Nanobody designs against a DUF1311 domain protein from Phyllobacterium salinisoli

The surface covered by this nanobody was a mostly helical patch on the DUF1311 domain-containing protein of Phyllobacterium salinisoli. It joined two stretches of the target, one from the first half of the chain and one at the C-terminus, and it mixed alanines and leucines with polar and charged side chains. Every structure and outcome described here was computed, and none rests on a binding measurement.

Target sequence: MMRNATVAGLLFLGVMPALAETNNFDCNNALTQAEMDSCASQAYEAADAELNKVYKQVVAAMQAKDKAGPQANGDSGSALEALRQAQRAWISYRDRQCELAGLEARGGTMEPMLVSSCLARLTRSRTKQLKQILLSSER

Starting nanobody (VHH, 115 residues): QVQLQESGGGLVQPGGSLRLSCAASGSISSIDRVGWYRQPPGKQREWVATILSEGDTAYADSVKGRFAISRDNAKNTVYLQMNDLKPEDTAVYYCNALTSKGLSWGQGTQVTVSS

Predicted structure:
């Protein structure tokens, strides 16, 4: 399983998903804490969808690289495996880092917003890193 | 597998321009990445430019500002506009396409820049 981020991928820990379903409100002007939590969650969902799309493209690129390049017998230097390992490590880092970000409001109604905002920010940054891999030549 | 055919190569004087085409069988909207590469005489193939399905581009330092990669989804074609050509741009130019099924290469088109 390349992406075994069940714990990290489940951003909804409780009742919020059913009640936080999209009202068409302007997230630039969210007023209540519930609105701000929902907007942060939506930002993370969008960032995660973009990451997953780019990650699939990089998987295809790494598979092509493994088929074309000289490799050690037994394929111990697989580009695809290196990508998978890096992604697993990054997911673990992201989750721990965003738990730390949420500690500023531990137990408060802002905690979900801080966690989700951190997740969105780190996920966008990771997507940029993956795009650079995809844009690079096979040099 | 996607099939690719390059065209537009030829003989041109230094300072001149050419536009290469990479025509794909099937829809290029399903192609994740198209790259242009070149092989100068007696040298290894080198990367030139890349375009992603969303339009992001990247260029080798040796061609930045002179070459532009673009795509036309209606014609299923990716272009390489080459301006201010120099003798060192002489090479066989190849495109490739990355899809979920792997990487496919075209046959190549010769570009010769000479007085």
């Amino acid at each position: 399983m390349m992406r075994n981020a069940t714990v990290a991928g489940l951003l909804f820990l409780g009742v919020m998903p059913a009640l936080a379903e999209t009202n068409n409100f302007d997230c630039n002007n969210a007023l209540t804490q519930a609105e701000m939590d929902s907007c942060a969650s939506q930002a993370y969902e969008a960032a995660d969808a973009e990451l997953n799309k780019v990650y699939k493209q990089v998987v295809a690129a790494m598979q092509a690289k493994d088929k074309a390049g000289p490799q050690a017998n037994g394929d111990s230097g697989s580009a695809l495996e290196a990508l998978r390992q890096a992604q697993r490590a990054w997911i673990s880092y992201r989750d721990r880092q965003c738990e730390l970000a949420g500690l500023e409001a531990r137990g408060g109604t802002m905690e979900p917003m801080l966690v989700s905002s951190c997740l969105a920010r780190l996920t966008r940054s990771r997507t940029k890193q993956l795009k650079q891999i995809l844009l690079s030549s096979e040099r | 597998q996607v099939q690719l055919q390059e065209s537009g190569g030829g003989l041109v004087q230094p300072g001149g321009s050419l536009r290469l085409s990479c025509a794909a069988s099937g829809s290029i909207s399903s192609i994740d990445r198209v790259g242009w590469y070149r092989q100068p005489p007696g040298k290894q193939r080198e990367w030139v430019a890349t375009i992603l399905s969303e339009g992001d581009t990247a260029y080798a330092d040796s061609v930045k500002g002179r070459f532009a990669i673009s795509r036309d989804n209606a014609k299923n074609t990716v272009y390489l506009q080459m301006n201010d050509l120099k003798p060192e741009d002489t090479a066989v130019y190849y495109c490739n396409a990355l899809t979920s099924k792997g990487l496919s290469w075209g046959q190549g088109t010769q570009v010769t820049v000479s007085s």

Residues are numbered sequentially along each chain, without an antibody numbering scheme. In the starting model, the binder's CDR1 placed Asp32 against target Gln57, while Arg33 lay along target Leu134, hydrogen bonded to its backbone and formed a salt bridge with Glu138. In CDR2, Thr50, Leu52 and Ala58 gathered around target Leu135, and Glu54 and Asp56 paired with target Lys53 and Lys131 respectively. Leu98 of CDR3 rested on target Ala60 and Ala61, and framework Trp47 on target Ser137 and Arg139. Each design made one change to the best binder so far, called the working design, and was compared with it.

In silico, changing leucine 52 to isoleucine in CDR2 left affinity for the target about the same. The leucine had packed against target Leu134 and Leu135. Isoleucine kept both and added Lys131, and the binder's Glu54 picked up a hydrogen bond to target Gln57. The two isomers offer the same amount of hydrocarbon, and the extra contacts brought no clear benefit, so the starting sequence remained the working design.

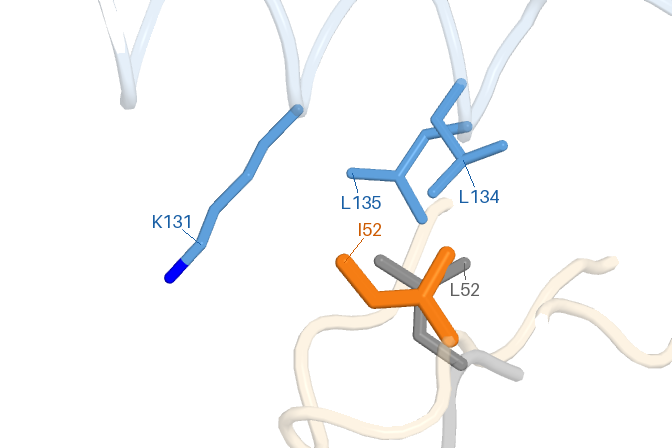
Leucine 52 to isoleucine beside target Lys131, Leu134 and Leu135, with the old side chain in gray, the new one in orange and target residues in blue. Dashes in these pictures mark polar contacts in a single prediction; some don't hold up in repeat predictions, and the text doesn't count them.

Introducing leucine 98 to isoleucine in CDR3 gave a decline in predicted binding. Leu98 had covered target Ala60 and Ala61, whose small side chains leave a shallow nonpolar surface. The variant could not be placed on the target with confidence, so its contacts were unknown. Isoleucine branches closer to the backbone and may have fitted this surface less well. Leucine stayed.

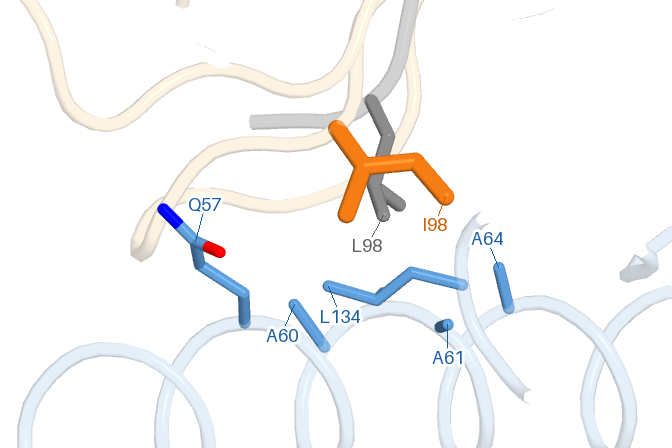
Leucine 98 to isoleucine, with target Gln57, Ala60, Ala61, Ala64 and Leu134.

Relative to the working design, alanine 58 to tyrosine in CDR2 reduced modelled binding. The alanine's methyl group had sat against target Leu135, and with tyrosine no reliable arrangement of the complex emerged. A large ring may simply have lacked room where a methyl already reached the target. The change was dropped.

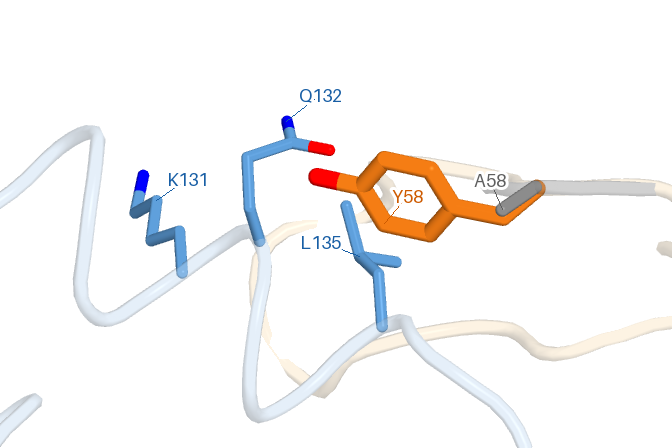
Alanine 58 to tyrosine, laid onto the working design's pose near target Lys131, Gln132 and Leu135.

With threonine 57 changed to valine in CDR2, the interface was predicted to bind no differently. Both side chains only grazed target Leu135, although in the variant the binder's Leu52 also reached target Lys131. Valine has nearly the shape of threonine, with a methyl in place of the hydroxyl, and at the rim of the interface that difference seemed to matter little. Threonine was retained.

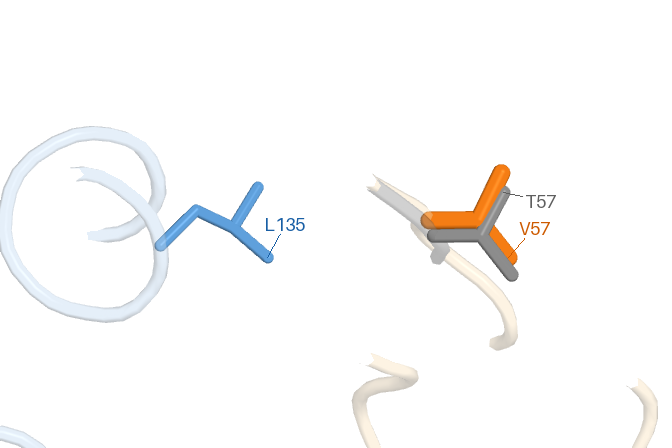
Threonine 57 to valine, with target Leu135.

The calculations indicated that serine 100 to valine in CDR3 should lower affinity. The serine had made only glancing contact with target Ala60, and the valine variant had no dependable binding position. So faint a contact did not explain the loss, though a branched nonpolar residue could have disturbed the shape of the loop. Serine stayed.

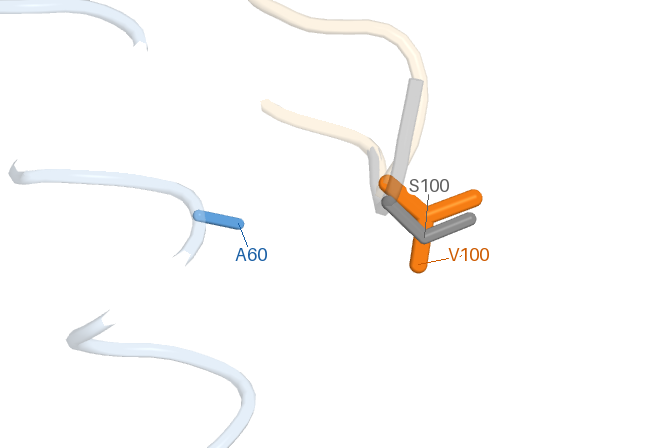
Serine 100 to valine, with target Ala60.

Introducing alanine 58 to proline in CDR2 brought a drop in computed binding. Where alanine had packed against target Leu135, proline left the placement of the binder uncertain. Proline removes a backbone hydrogen bond donor and restricts the chain, which may have distorted this part of the nanobody. Taken with the tyrosine result, this suggested that the position suited a small residue with an ordinary backbone, and alanine was kept.

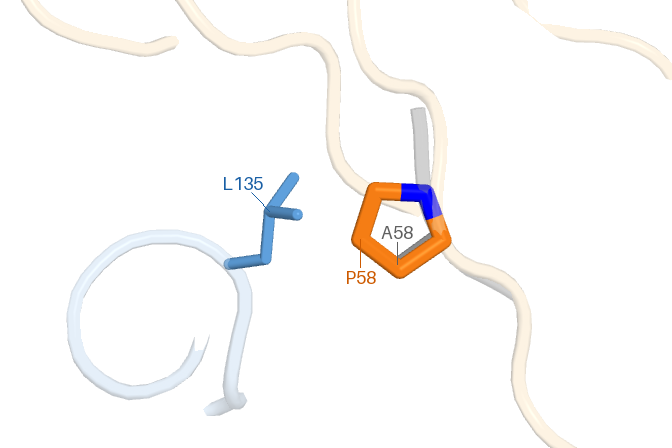
Alanine 58 to proline, laid onto the working design's pose beside target Leu135.

Changing threonine 50 to glycine in CDR2 improved predicted binding over the working design. Threonine had packed on target Leu135, which glycine hardly reached. However, the binder's Trp47 gained a hydrogen bond to the backbone of Leu135 and packed against both Leu135 and Ser136. Removing a side chain may have let the target settle closer to the framework, so that a lost contact was repaid by a neighbour. This became the working design.

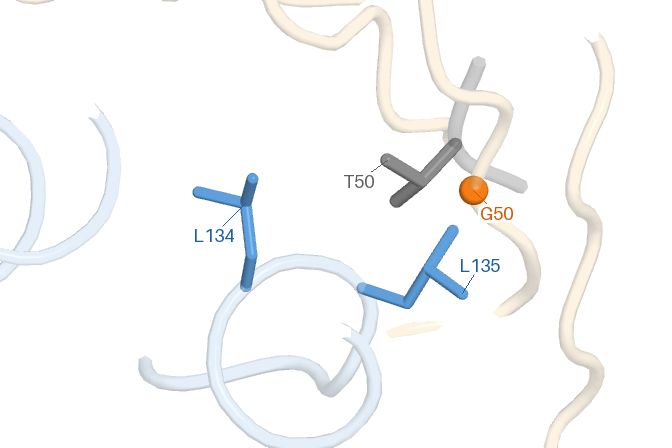
Threonine 50 to glycine, with target Leu134 and Leu135.

When leucine 52 to isoleucine was made with Gly50 in place, the interface was modelled as binding far worse. Leu52 now lay against target Lys131, Leu134 and Leu135, whereas the isoleucine variant yielded no trustworthy complex. The same change had been neutral in the starting sequence, so its effect apparently depended on the rest of the binder, and the contacts did not show why. Leucine was kept.

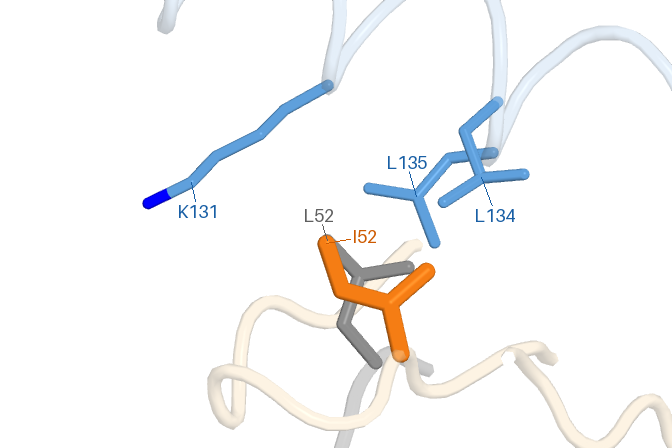
Leucine 52 to isoleucine in the Gly50 background, with target Lys131, Leu134 and Leu135.

In silico, glutamate 54 to glutamine in CDR2 raised affinity. The glutamate had formed a salt bridge with target Lys53, but it had also sat close to the like charge of target Glu50. Glutamine gave up both, hydrogen bonded to target Gln57 and packed against Lys131. The binder's Ser53 also bonded to Gln57 and its Asp56 packed on Lys131, while Trp47 lost its recently gained contacts with target Leu135 and Ser136. A neutral amide probably helped by avoiding repulsion while still forming hydrogen bonds. Gln54 joined Gly50 in the working design.

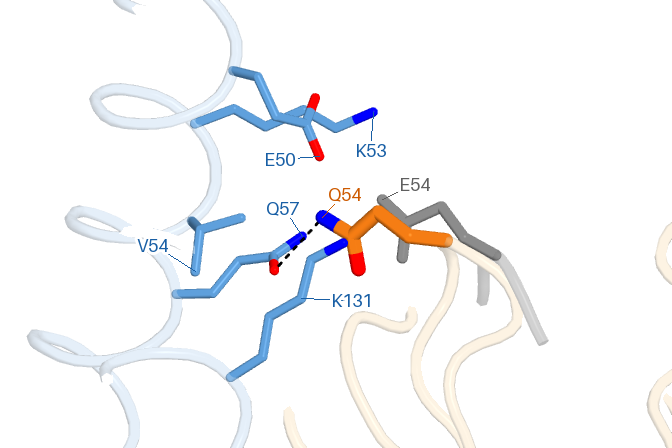
Glutamate 54 to glutamine, with target Glu50, Lys53, Val54, Gln57 and Lys131.

Introducing isoleucine 51 to glutamate in CDR2 produced a steep decline in predicted binding. The isoleucine had only brushed target Leu135, and the variant could not be positioned with confidence. In nanobodies this residue usually points into the body of the domain, so a charge there may have unsettled the support for CDR2. The change was discarded.

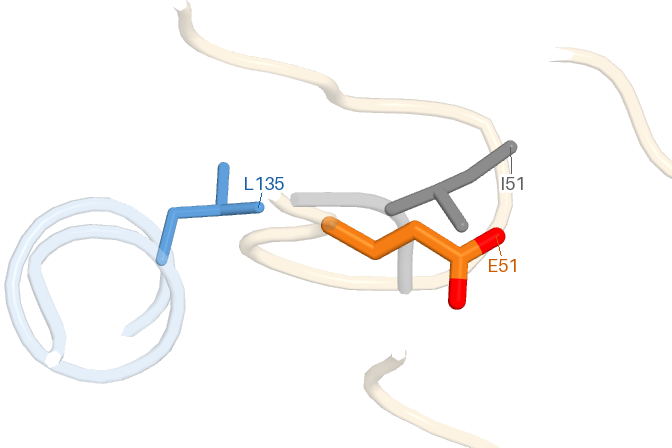
Isoleucine 51 to glutamate, laid onto the working design's pose near target Leu135.

Relative to the working design, aspartate 32 to phenylalanine in CDR1 improved computed binding. Aspartate had packed against target Gln57 and hydrogen bonded to it. Phenylalanine lost that bond but kept the packing and extended it to target Ala60. The ring plausibly covered more of the helix surface without the cost of stripping water from a carboxylate, and the binder's Ser53 and Gln54 remained as polar partners for Gln57. Phe32 was carried forward.

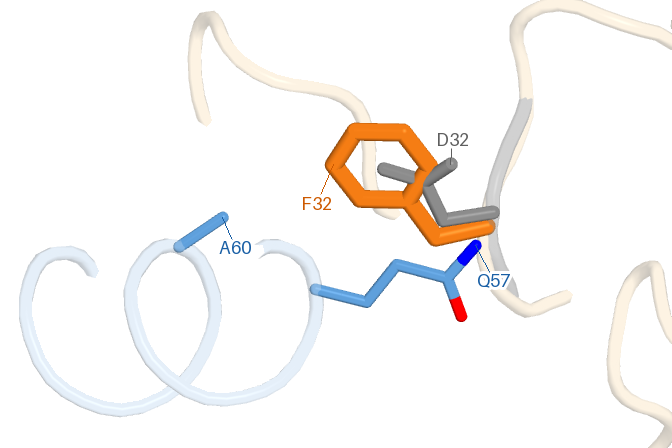
Aspartate 32 to phenylalanine, with target Gln57 and Ala60.

For leucine 52 to isoleucine, now alongside Gly50, Gln54 and Phe32, the interface was expected to bind about as well as before. Either residue packed against target Lys131, Leu134 and Leu135. Isoleucine could therefore fill this position in some backgrounds, but it had shown no advantage in any of them. Leucine stayed.

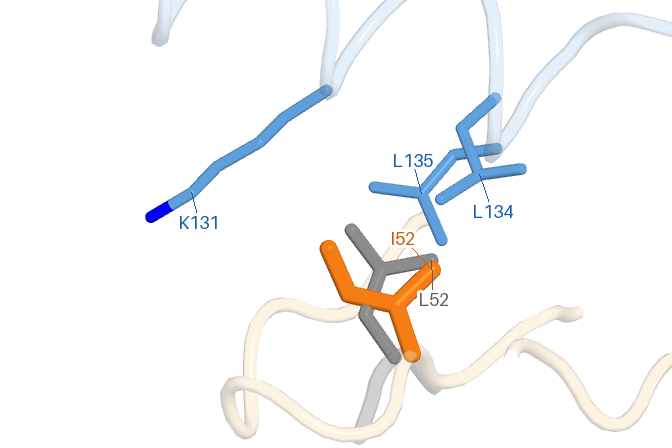
Leucine 52 to isoleucine in the Phe32 background, with target Lys131, Leu134 and Leu135.

In the same working design, leucine 98 to isoleucine in CDR3 was calculated to lower affinity. Both residues packed on target Ala61, and the differences lay elsewhere. The binder's Arg33 gained a hydrogen bond to the backbone of target Leu135 and Trp47 reached target Ser136, but Ser53 lost its bond to target Gln57. The altered branching may have shifted the binder slightly, although these mixed changes did not fully account for the result. Leucine, favored now in two backgrounds, was retained.

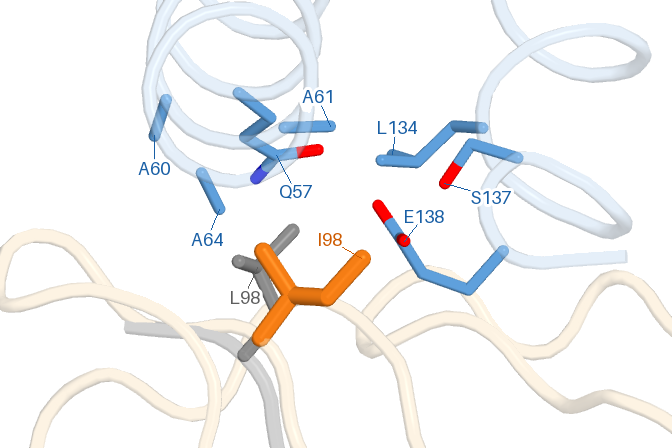
Leucine 98 to isoleucine, with target Gln57, Ala60, Ala61, Ala64, Leu134, Ser137 and Glu138.

Introducing asparagine 96 to glutamine at the base of CDR3 gave an improvement in modelled binding. Asparagine had no consistent contact with the target, and glutamine, longer by one methylene, just reached target Glu138. The extra length may have put the amide in a better position beside that carboxylate, but the contact was too light to explain the gain securely. Gln96 entered the working design.

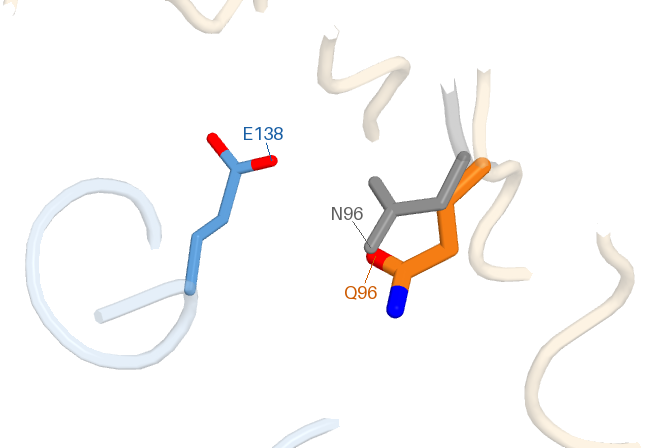
Asparagine 96 to glutamine, with target Glu138.

Compared with that design, glutamine 54 to isoleucine in CDR2 sharply reduced predicted binding. Isoleucine preserved the packing against target Lys131 but could not make the hydrogen bond to target Gln57. Together with the earlier glutamate, this suggested that removing the charge was not enough and that the site also called for a polar group. Glutamine stayed.

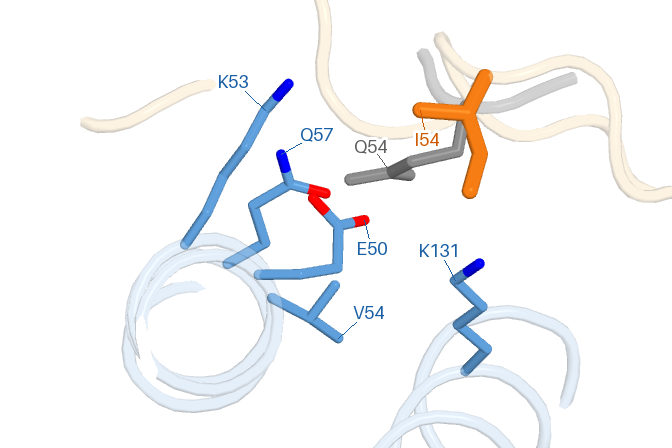
Glutamine 54 to isoleucine, with target Glu50, Lys53, Val54, Gln57 and Lys131.

With tyrosine 59 changed to isoleucine in CDR2, the interface bound no differently in the prediction. Tyrosine had skimmed target Arg139, while isoleucine made no lasting contact, and the binder's Tyr37 no longer packed on target Glu138. These losses seemed to cost little, but nothing was gained and tyrosine was kept.

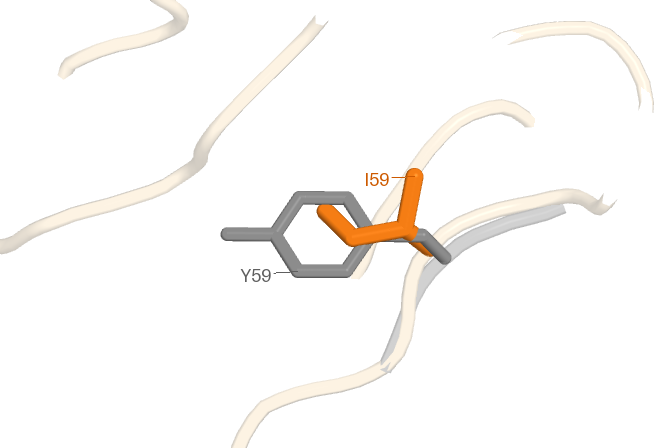
Tyrosine 59 to isoleucine, with no target residue close enough to be drawn.

The best design overall carried four changes: threonine 50 to glycine, glutamate 54 to glutamine, aspartate 32 to phenylalanine and asparagine 96 to glutamine. It was predicted to bind far better than the starting nanobody, and its interface was modelled with confidence.

Final sequence: QVQLQESGGGLVQPGGSLRLSCAASGSISSIFRVGWYRQPPGKQREWVAGILSQGDTAYADSVKGRFAISRDNAKNTVYLQMNDLKPEDTAVYYCQALTSKGLSWGQGTQVTVSS

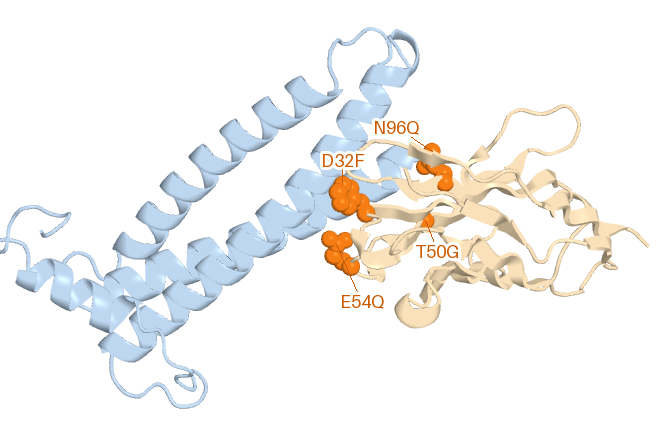
The whole final complex, with the target in pale blue, the binder in pale orange and the side chains that differ from the start as orange spheres.

On the target's helix running from Gln57 to Ala64, the predictions favored nonpolar cover for the alanines and neutral hydrogen bonding partners for the glutamine. The binder supplied the first with Phe32 on Gln57 and Ala60, Leu98 on Ala60 and Ala61, and Leu103 on Ala64. It supplied the second with Ser53 and Gln54, where an amide did better than either an acid or a hydrocarbon.

Around target Lys131, Leu134 and Leu135, the predictions favored leucine at binder position 52, with small residues nearby in Gly50 and Ala58. Binder Asp56 formed a salt bridge with Lys131. Target Glu138 was held by a salt bridge from Arg33 and by hydrogen bonds involving the Gly35 backbone, Tyr37 and Trp47, with Gln96 at the edge. Apart from position 96, these polar partners were never varied, so their importance was inferred from the structure alone.

The predictions argued against a charge at binder position 51, tyrosine or proline at 58, glutamate or isoleucine at 54, isoleucine at 98 and valine at 100. Isoleucine at 52 was neutral at best, and the changes tried at the peripheral positions 57 and 59 made little difference.